The target is a DUF4398 domain-containing protein from Methylococcaceae.

Target sequence: MKSTIKIIALLALTNLSLPVFAEATGEAQVRAAAEGTVTKIEEAIGLLEKSADKEAIATALAEARQLQKEFRYERTERQRQRASGKLRQASDEFEKGDKAAAEATLKASLETYKEMLKIYKDAH

Starting nanobody, numbered sequentially along the chain: QVQLVESGGGLVQPGGSLRLSCAASGFTSTTDSFNALGWFRQAPGQGLEAVAAIIVSSGRTYYADSVKGRFTISRDNSKNTLYLQMNSLRAEDTAVYYCAAARVTSGSRAGVPDYWGQGTLVTVSS

Predicted complex (target, then binder):
Amino acid sequence: MKSTIKIIALLALTNLSLPVFAEATGEAQVRAAAEGTVTKIEEAIGLLEKSADKEAIATALAEARQLQKEFRYERTERQRQRASGKLRQASDEFEKGDKAAAEATLKASLETYKEMLKIYKDAH
Amino acid sequence: QVQLVESGGGLVQPGGSLRLSCAASGFTSTTDSFNALGWFRQAPGQGLEAVAAIIVSSGRTYYADSVKGRFTISRDNSKNTLYLQMNSLRAEDTAVYYCAAARVTSGSRAGVPDYWGQGTLVTVSS
């Protein structure tokens, strides 16, 4: 099925697909991280509003914190650092049982990540 | 099982045109879709060359210098099909053409497709 292509790829020089496809996949990777960050924060807010299971909320927050690390763009890096601090703050507030503070902090962080995503999409 | 099937290859004279198609199938119950698609080619005695790529979400396209202005990559989202329109064909465009797809995530490595088709031969000859 794909044996011949895999053999060719294994025998090919180090830069087999990098000039064209590497550029496309690199951009796709950053975009996936950016969109995933927004989606996971929205998921966490929705779970909080429904008083969902604590573990589900904690998982969504942890995933957002990991994803945003890959949302790397020079024009928004300061915003990312500030918004990621708010994600940490929201996680701490949630662990202390302050759901209202956690939700408010998440909404503020979400707004920043949405702004960053718009800046990224306009440039790409 | 994700599968990519190319079609549209054949014999064409220099200066002619040809349109390659790549149909994708076999998605799982999760919303698994490719987000980077491309065309590669391998000419006799040559290494594999990335010819064109497209990012599904933005539609942004990339081309090798050797094909810029002559080839156009596009897709039909409703039919889950990738195309390569090849115009002003030259003898050096003779190759087996492969479509390829990646399901790129934040943790993925750039440049290596996850899925490949079996190839379709394009011969440009008088």

All structures and effects on binding here are computed estimates, and none has been tested by experiment.

Does G107N, in the binder's CDR3 loop, strengthen or weaken the predicted complex? The starting design has no reliable placement on the target, so Gly107 has no assignable contacts.

It does neither. The Asn107 variant also fails to settle on a site, leaving no contacts to interpret. The starting design remains the parent, the sequence on which new variants are built.

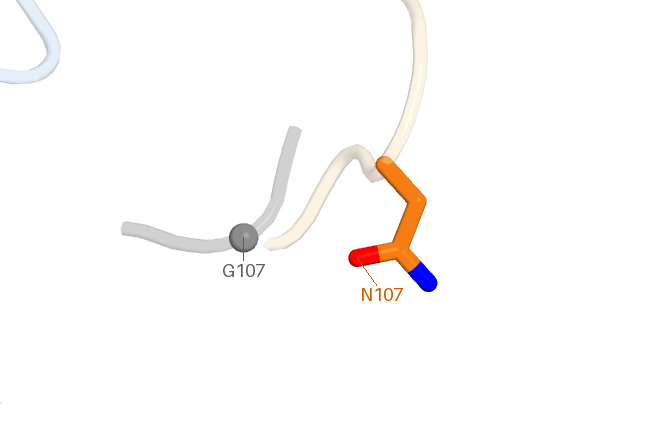
G107N with the binders superposed, old side chain in gray and new in orange; target residues, blue in close-ups, are too distant to appear here. The close-ups each come from a single predicted structure, whose polar contacts are dashed; only those that persist from model to model count as bonds in the text.

How does a variant with L37W in CDR1 and R60F in CDR2 stack up against the parent on predicted binding? Neither Leu37 nor Arg60 has an identifiable partner on the target.

It falls behind. With the two aromatic side chains the binder still lacks a dependable position, so contacts cannot explain the decline.

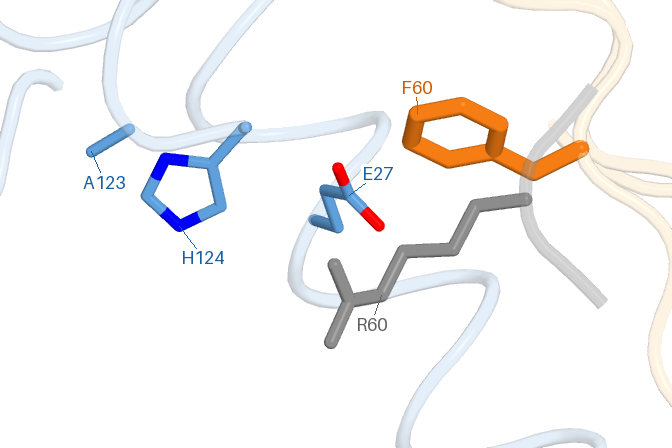
R60F, with target residues Glu27, Ala123 and His124.

Judge V112E, which replaces a CDR3 valine that has no defined contacts: does predicted binding drop?

No, it climbs, and V112E is carried forward. The binder now takes up a definite position, although Glu112 only grazes the target's Phe21. So slight a contact does not explain the gain; the charged side chain may act indirectly, through the conformation of the loop.

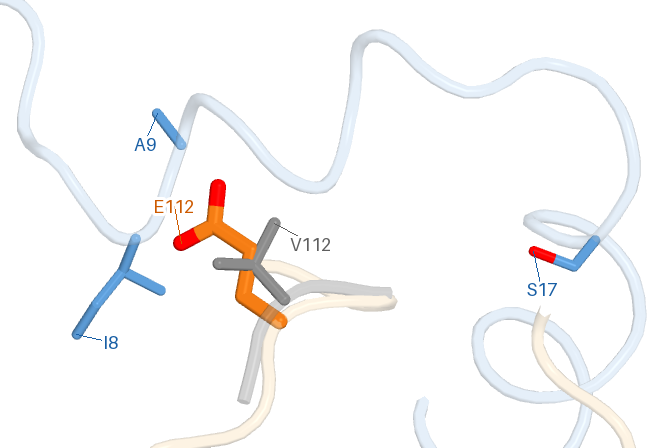
V112E, with target residues Ile8, Ala9 and Ser17.

Does T105V raise, lower or preserve modeled binding? In the parent, CDR3's Thr105 just brushes the target's Gln29 and Ala32.

It preserves it, and the parent is unchanged. Val105 makes the same light contacts, while the backbone of neighboring Ser106 loses its hydrogen bond to Gln29. Valine and threonine are similar in shape, which probably makes the exchange easy to accommodate.

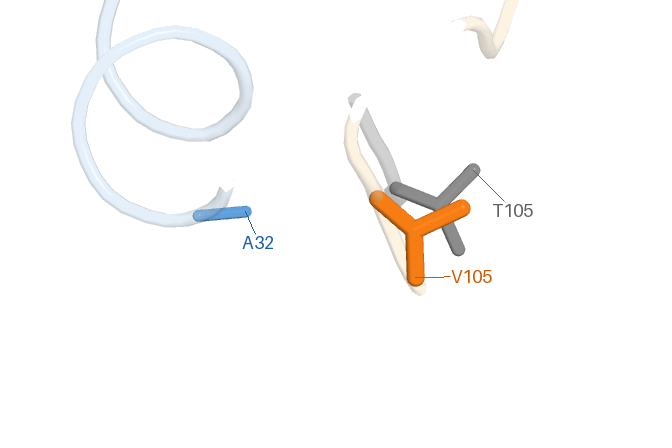
T105V, with target residue Ala32.

Is Y62L expected to strengthen or weaken the complex? Tyr62, in CDR2, lies against the target's Glu23 and Ala24 and forms a hydrogen bond to Glu27.

It strengthens the modeled complex, and Y62L joins the parent. Leu62 keeps the packing but gives up the hydrogen bond, and the binder's Ala36 now meets the target's Thr25. A smaller aliphatic side chain may let the binder sit better against this helix, outweighing the lost polar contact.

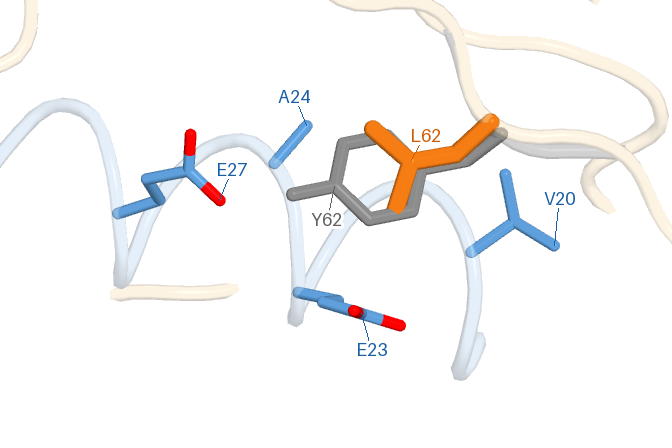
Y62L, with target residues Val20, Glu23, Ala24 and Glu27.

Where does a variant with L62Y and S106L stand against the parent on predicted binding? Leu62 rests on the target's Glu23 and Ala24. Ser106, in CDR3, contacts the target's Ala33 and Glu70, and its backbone hydrogen-bonds to Gln29.

It stands behind. Tyr62 regains the bond to Glu27, while Leu106 trades the serine's contacts for the target's Leu67. Undoing the helpful Y62L probably contributes, but the share of each mutation cannot be separated.

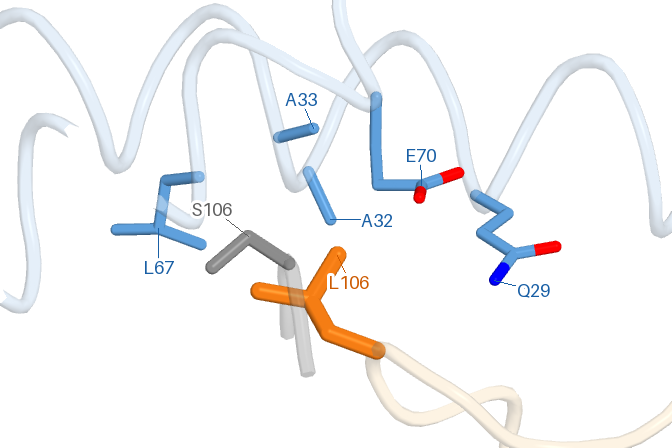
S106L, with target residues Gln29, Ala32, Ala33, Leu67 and Glu70.

Consider S58E, L62I and A102Y together: does computed binding drop? In CDR2, Ser58 skims the target's Glu27, Arg31 and His124, and Leu62 sits on Glu23 and Ala24. In CDR3, Ala102 lies against the target's Phe21.

Yes, it drops steeply, and the binder can no longer be placed reliably. A tyrosine at 102 could crowd the space that Phe21 occupies, though this variant does not isolate that change.

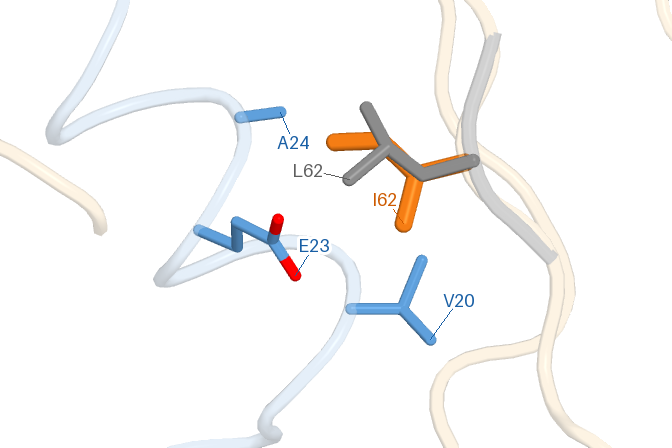
L62I in superposed models, with target residues Val20, Glu23 and Ala24.

Do the CDR3 mutations S106I and A110N raise, lower or preserve predicted binding? Ser106 touches the target's Ala33 and Glu70 and bonds through its backbone to Gln29. Ala110 makes glancing contact with the target's Ala22, Thr25, Gly26 and Gln29.

They raise it, and both are kept. Ile106 loses the backbone bond but spans the target's Ala32, Ala33, Leu67 and Glu70, while Asn110 only brushes Thr25 and Gln29. The binder's Ala36, Ile55 and Ser58 gain packing on the target's Ala24, Ala28 and Arg31, respectively. Meanwhile, the target's Thr25 loses packing from the binder's Val104 and a backbone hydrogen bond from Gly111. Isoleucine covering a largely nonpolar patch is a plausible source of the gain, but neither mutation is tested alone.

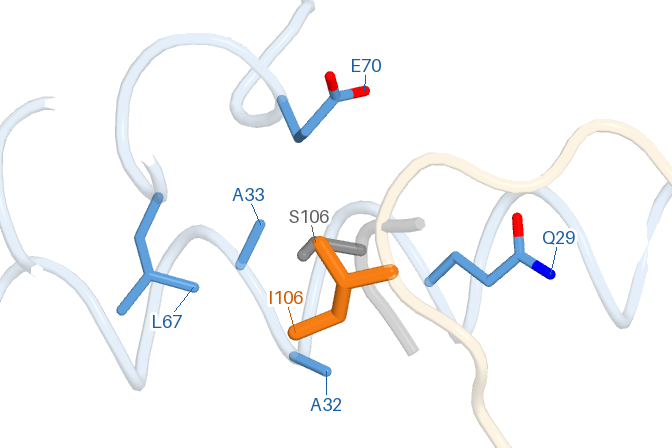
S106I, with target residues Gln29, Ala32, Ala33, Leu67 and Glu70.

Does A36I make the modeled complex stronger or weaker? Ala36, in CDR1, nestles against the target's Phe21, Ala24 and Thr25.

It makes it weaker. Ile36 keeps those partners and adds Ala28, and the binder's Ala50 and Val104 pick up the target's Leu18 and Thr25. However, the binder's Ala53, Ile55 and Ser58 lose their packing on Phe21, Ala28 and Arg31, respectively. In this parent, the extra bulk seems to shift the binder at the expense of contacts around CDR2.

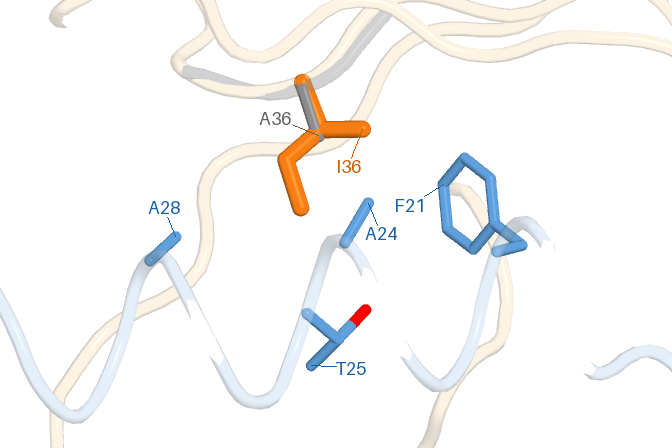
A36I in superposed models, with target residues Phe21, Ala24, Thr25 and Ala28.

How does a variant with G38R, I106W and P113E compare with the parent on expected binding? Gly38 in CDR1 grazes the target's Phe21, and Pro113 in CDR3 presses against it. Ile106 covers the target's Ala32, Ala33, Leu67 and Glu70.

It lands far behind, with no trustworthy position on the target. Charges beside a nonpolar ring are probably costly, and tryptophan may be too large for position 106. Any of the three could be responsible.

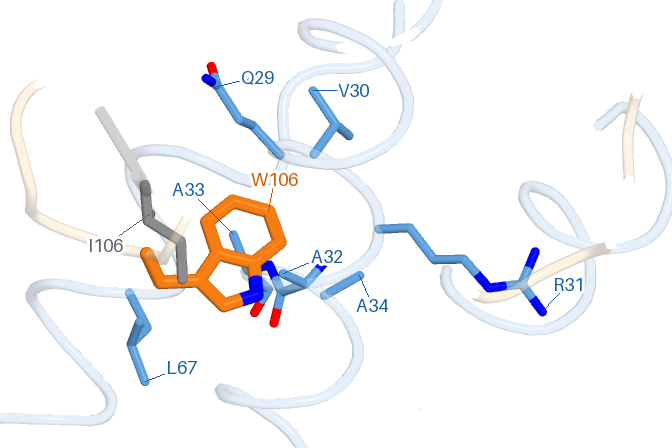
I106W in superposed models, with target residues Gln29 through Ala34 and Leu67.

Take L62Y, V104T and P113I together: does predicted binding fall? Leu62 contacts the target's Glu23 and Ala24, while CDR3's Val104 and Pro113 rest on the target's Gln29 and Phe21, respectively.

Yes, it falls sharply, and no reliable complex emerges. The variant restores the less favored tyrosine, makes a packing residue more polar and removes a proline that may hold CDR3 in shape. Their separate costs are unknown.

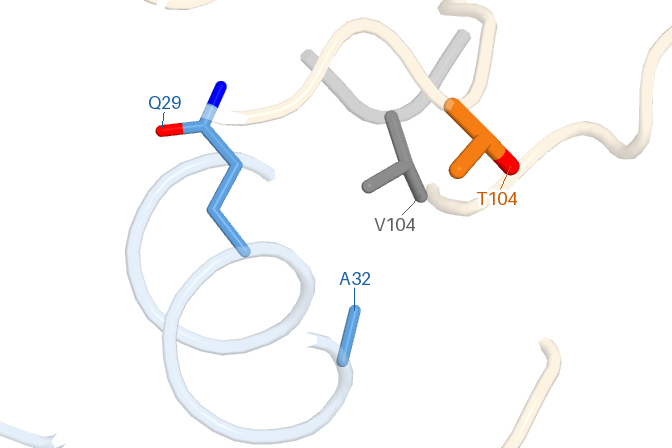
V104T in superposed models, with target residues Gln29 and Ala32.

Is modeled binding raised, lowered or preserved by L62I, A102I and G111S? Leu62 lies on the target's Glu23 and Ala24, and Ala102 on its Phe21. Gly111, in CDR3, is just within reach of the target's Phe21, Ala22 and Thr25.

It is preserved, so the parent stays. On the target, Ile62 adds Val20, Ile102 adds Thr25, and Ser111 settles against Ala22 and Thr25. The binder's Ala36 and Ser58 lose their packing on Thr25 and Arg31, so gains and losses may cancel.

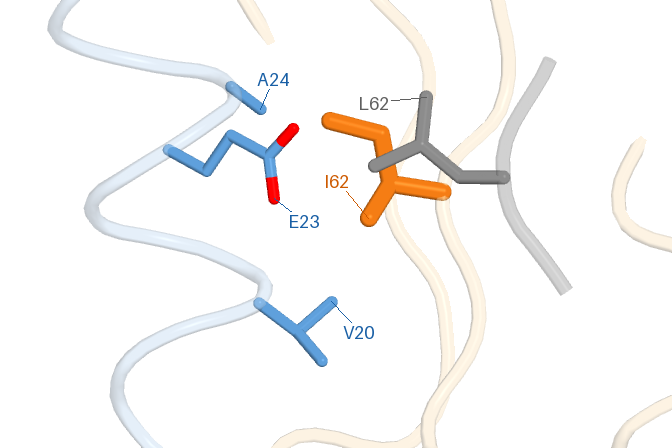
L62I, with target residues Val20, Glu23 and Ala24.

Do A36V, I55L and S58D strengthen or weaken the predicted complex? Ala36 touches the target's Phe21, Ala24 and Thr25. In CDR2, Ile55 lies along the target's Ala24, Glu27 and Ala28, and Ser58 meets its Arg31.

They weaken it. Val36 and Leu55 keep the same partners, and Asp58 forms a salt bridge with Arg31. The binder's Val104 gains packing on Thr25 and its Ile106 a backbone hydrogen bond to Gln29, while its Arg60 leaves the target's His124. These contacts do not readily explain the loss, and they show that a new salt bridge is no guarantee of improvement.

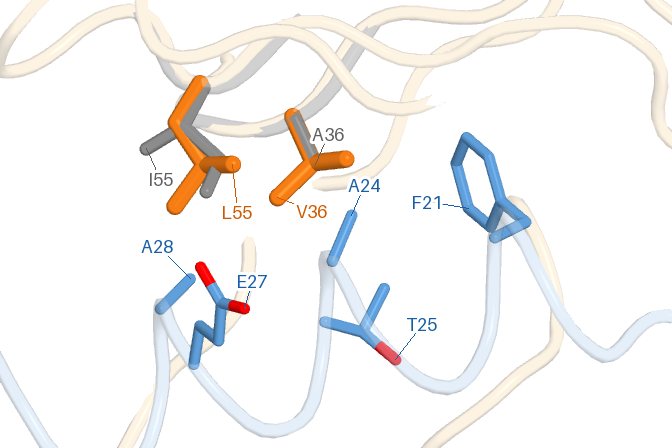
A36V and I55L in superposed models, with target residues Phe21, Ala24, Thr25, Glu27 and Ala28.

How does L62Y alone measure up to the parent on computed binding? The leucine it replaces sits against the target's Glu23 and Ala24.

It is far behind. Tyr62 retains that packing and hydrogen-bonds to Glu27, but the binder's Ala36, Ser58 and Arg60 lose their packing on the target's Ala24, Arg31 and Glu27, respectively. Here the cost belongs to the tyrosine, whose ring probably keeps the surrounding surface from seating well.

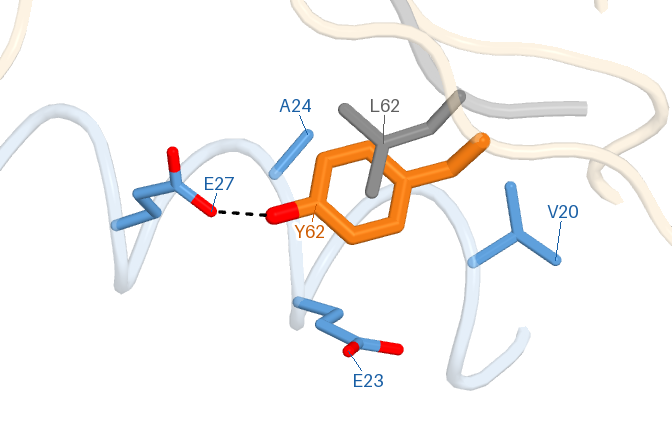
L62Y, with target residues Val20, Glu23, Ala24 and Glu27.

Judge the variant with I55Y, A100I and I106R: does expected binding drop? Ile55 contacts the target's Ala24, Glu27 and Ala28, and CDR3's Ala100 lightly touches its Phe21. Ile106 spans the target's Ala32, Ala33, Leu67 and Glu70.

Yes, by a wide margin, and the binder loses its defined position. Larger residues at 55 and 100 may crowd the helix, and arginine may suit the mostly nonpolar patch poorly despite nearby Glu70. No single cause can be picked out.

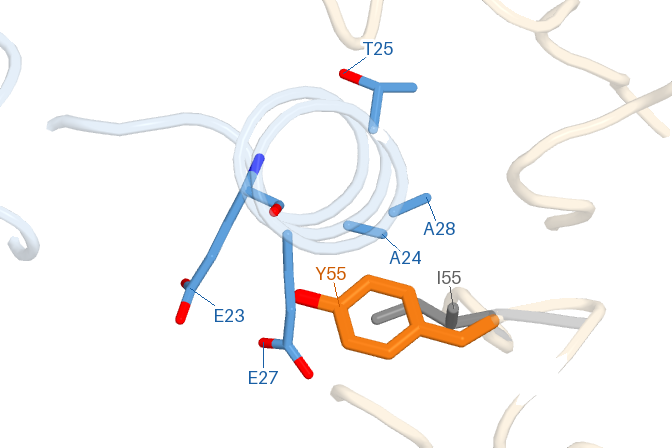
I55Y in superposed models, with target residues Glu23, Ala24, Thr25, Glu27 and Ala28.

Does N35W raise, lower or preserve predicted binding? Asn35, in CDR1, leans on the target's Ala28.

It preserves it, and the parent is retained. Trp35 makes no consistent contact with the target, while its neighbor Phe34 gains packing on the target's Ala32. The asparagine's contact appears to be dispensable, or else offset by the new one.

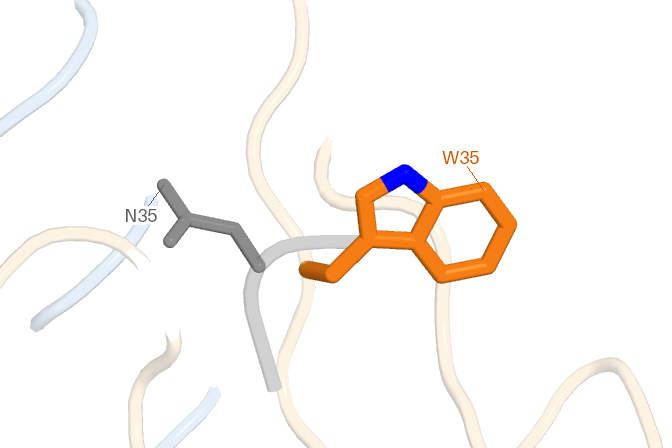
N35W in superposed models, with no target residue near enough to be drawn.

Do N35Y, A36I and T105V together strengthen or weaken the modeled complex? Asn35 rests on the target's Ala28, and Ala36 on its Phe21, Ala24 and Thr25. Thr105 only skims the target's Gln29.

They strengthen it, and all three enter the parent. Tyr35 has no stable partner on the target, Ile36 adds Ala28 to the alanine's contacts, and the Val105 backbone hydrogen-bonds to Gln29. A36I alone is unfavorable and T105V is neutral in an earlier parent, so context seems to matter. Perhaps withdrawing residue 35 from Ala28 makes room for Ile36, although N35Y is not tested alone.

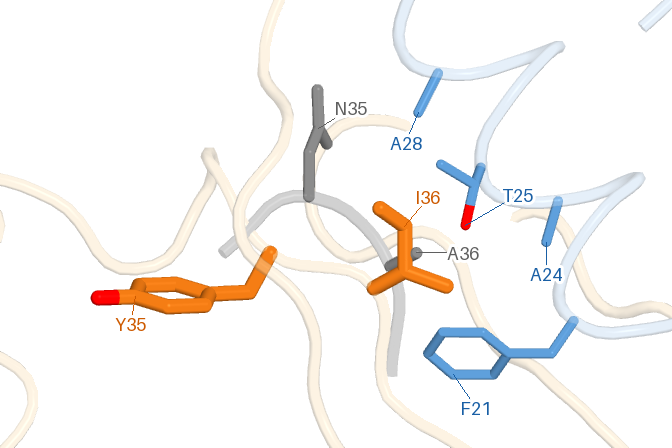
A36I and N35Y, with target residues Phe21, Ala24, Thr25 and Ala28.

How does the I106M variant stack up against the parent on predicted binding? Ile106 lies across the target's Ala32, Ala33, Leu67 and Glu70.

It trails far behind. Met106 keeps the nonpolar partners but loses Glu70, a modest change that does not fully explain so large a decline. The branched, more rigid isoleucine may fit this patch better than flexible methionine does.

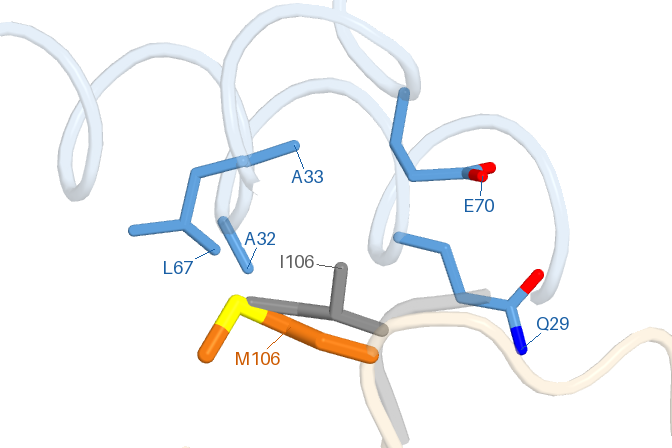
I106M, with target residues Gln29, Ala32, Ala33, Leu67 and Glu70.

The best design overall carries N35Y, A36I, Y62L, T105V, S106I, A110N and V112E. It has a confidently modeled interface and is predicted to bind far better than the starting nanobody.

Its sequence is: QVQLVESGGGLVQPGGSLRLSCAASGFTSTTDSFYILGWFRQAPGQGLEAVAAIIVSSGRTLYADSVKGRFTISRDNSKNTLYLQMNSLRAEDTAVYYCAAARVVIGSRNGEPDYWGQGTLVTVSS

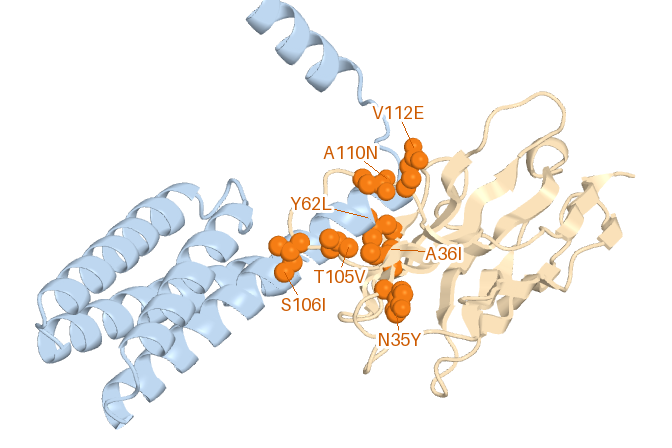
The whole final complex, with the target in pale blue, the binder in pale orange and the side chains that differ from the start as orange spheres.

The predictions favor a binder that lays a closely fitted, mostly nonpolar surface along the target's helical residues from Phe21 to Ala33. The target's Phe21 is surrounded by the binder's Ile36, Ala53, Ala102, Pro113 and framework residue Phe40. Medium-sized aliphatic side chains cover much of the rest: Leu62 on the target's Glu23 and Ala24, Ile55 on its Ala24, Glu27 and Ala28, Val104 on its Ala28 and Gln29, and Ile106 on its Ala32, Ala33, Leu67 and Glu70.

Polar contacts complete the modeled interface. The binder's Arg60 and Arg109 form salt bridges with the target's Glu27 and Glu70, its backbone at Val105 and Ser108 hydrogen-bonds to Gln29, and its small Ser58 rests against Arg31. Glutamate is favored over valine at binder position 112 despite little direct contact, and Ile36 is favored only in the company of Tyr35 and Val105.

The clearest things to avoid are tyrosine at 62 and methionine at 106. Combined mutations also suggest, less certainly, keeping charges at 38 and 113 and an aromatic ring at 102 away from the target's Phe21, and keeping tryptophan and arginine out of 106. On this target, the predictions favor side chains that fit without disturbing their neighbors over those that simply add a contact.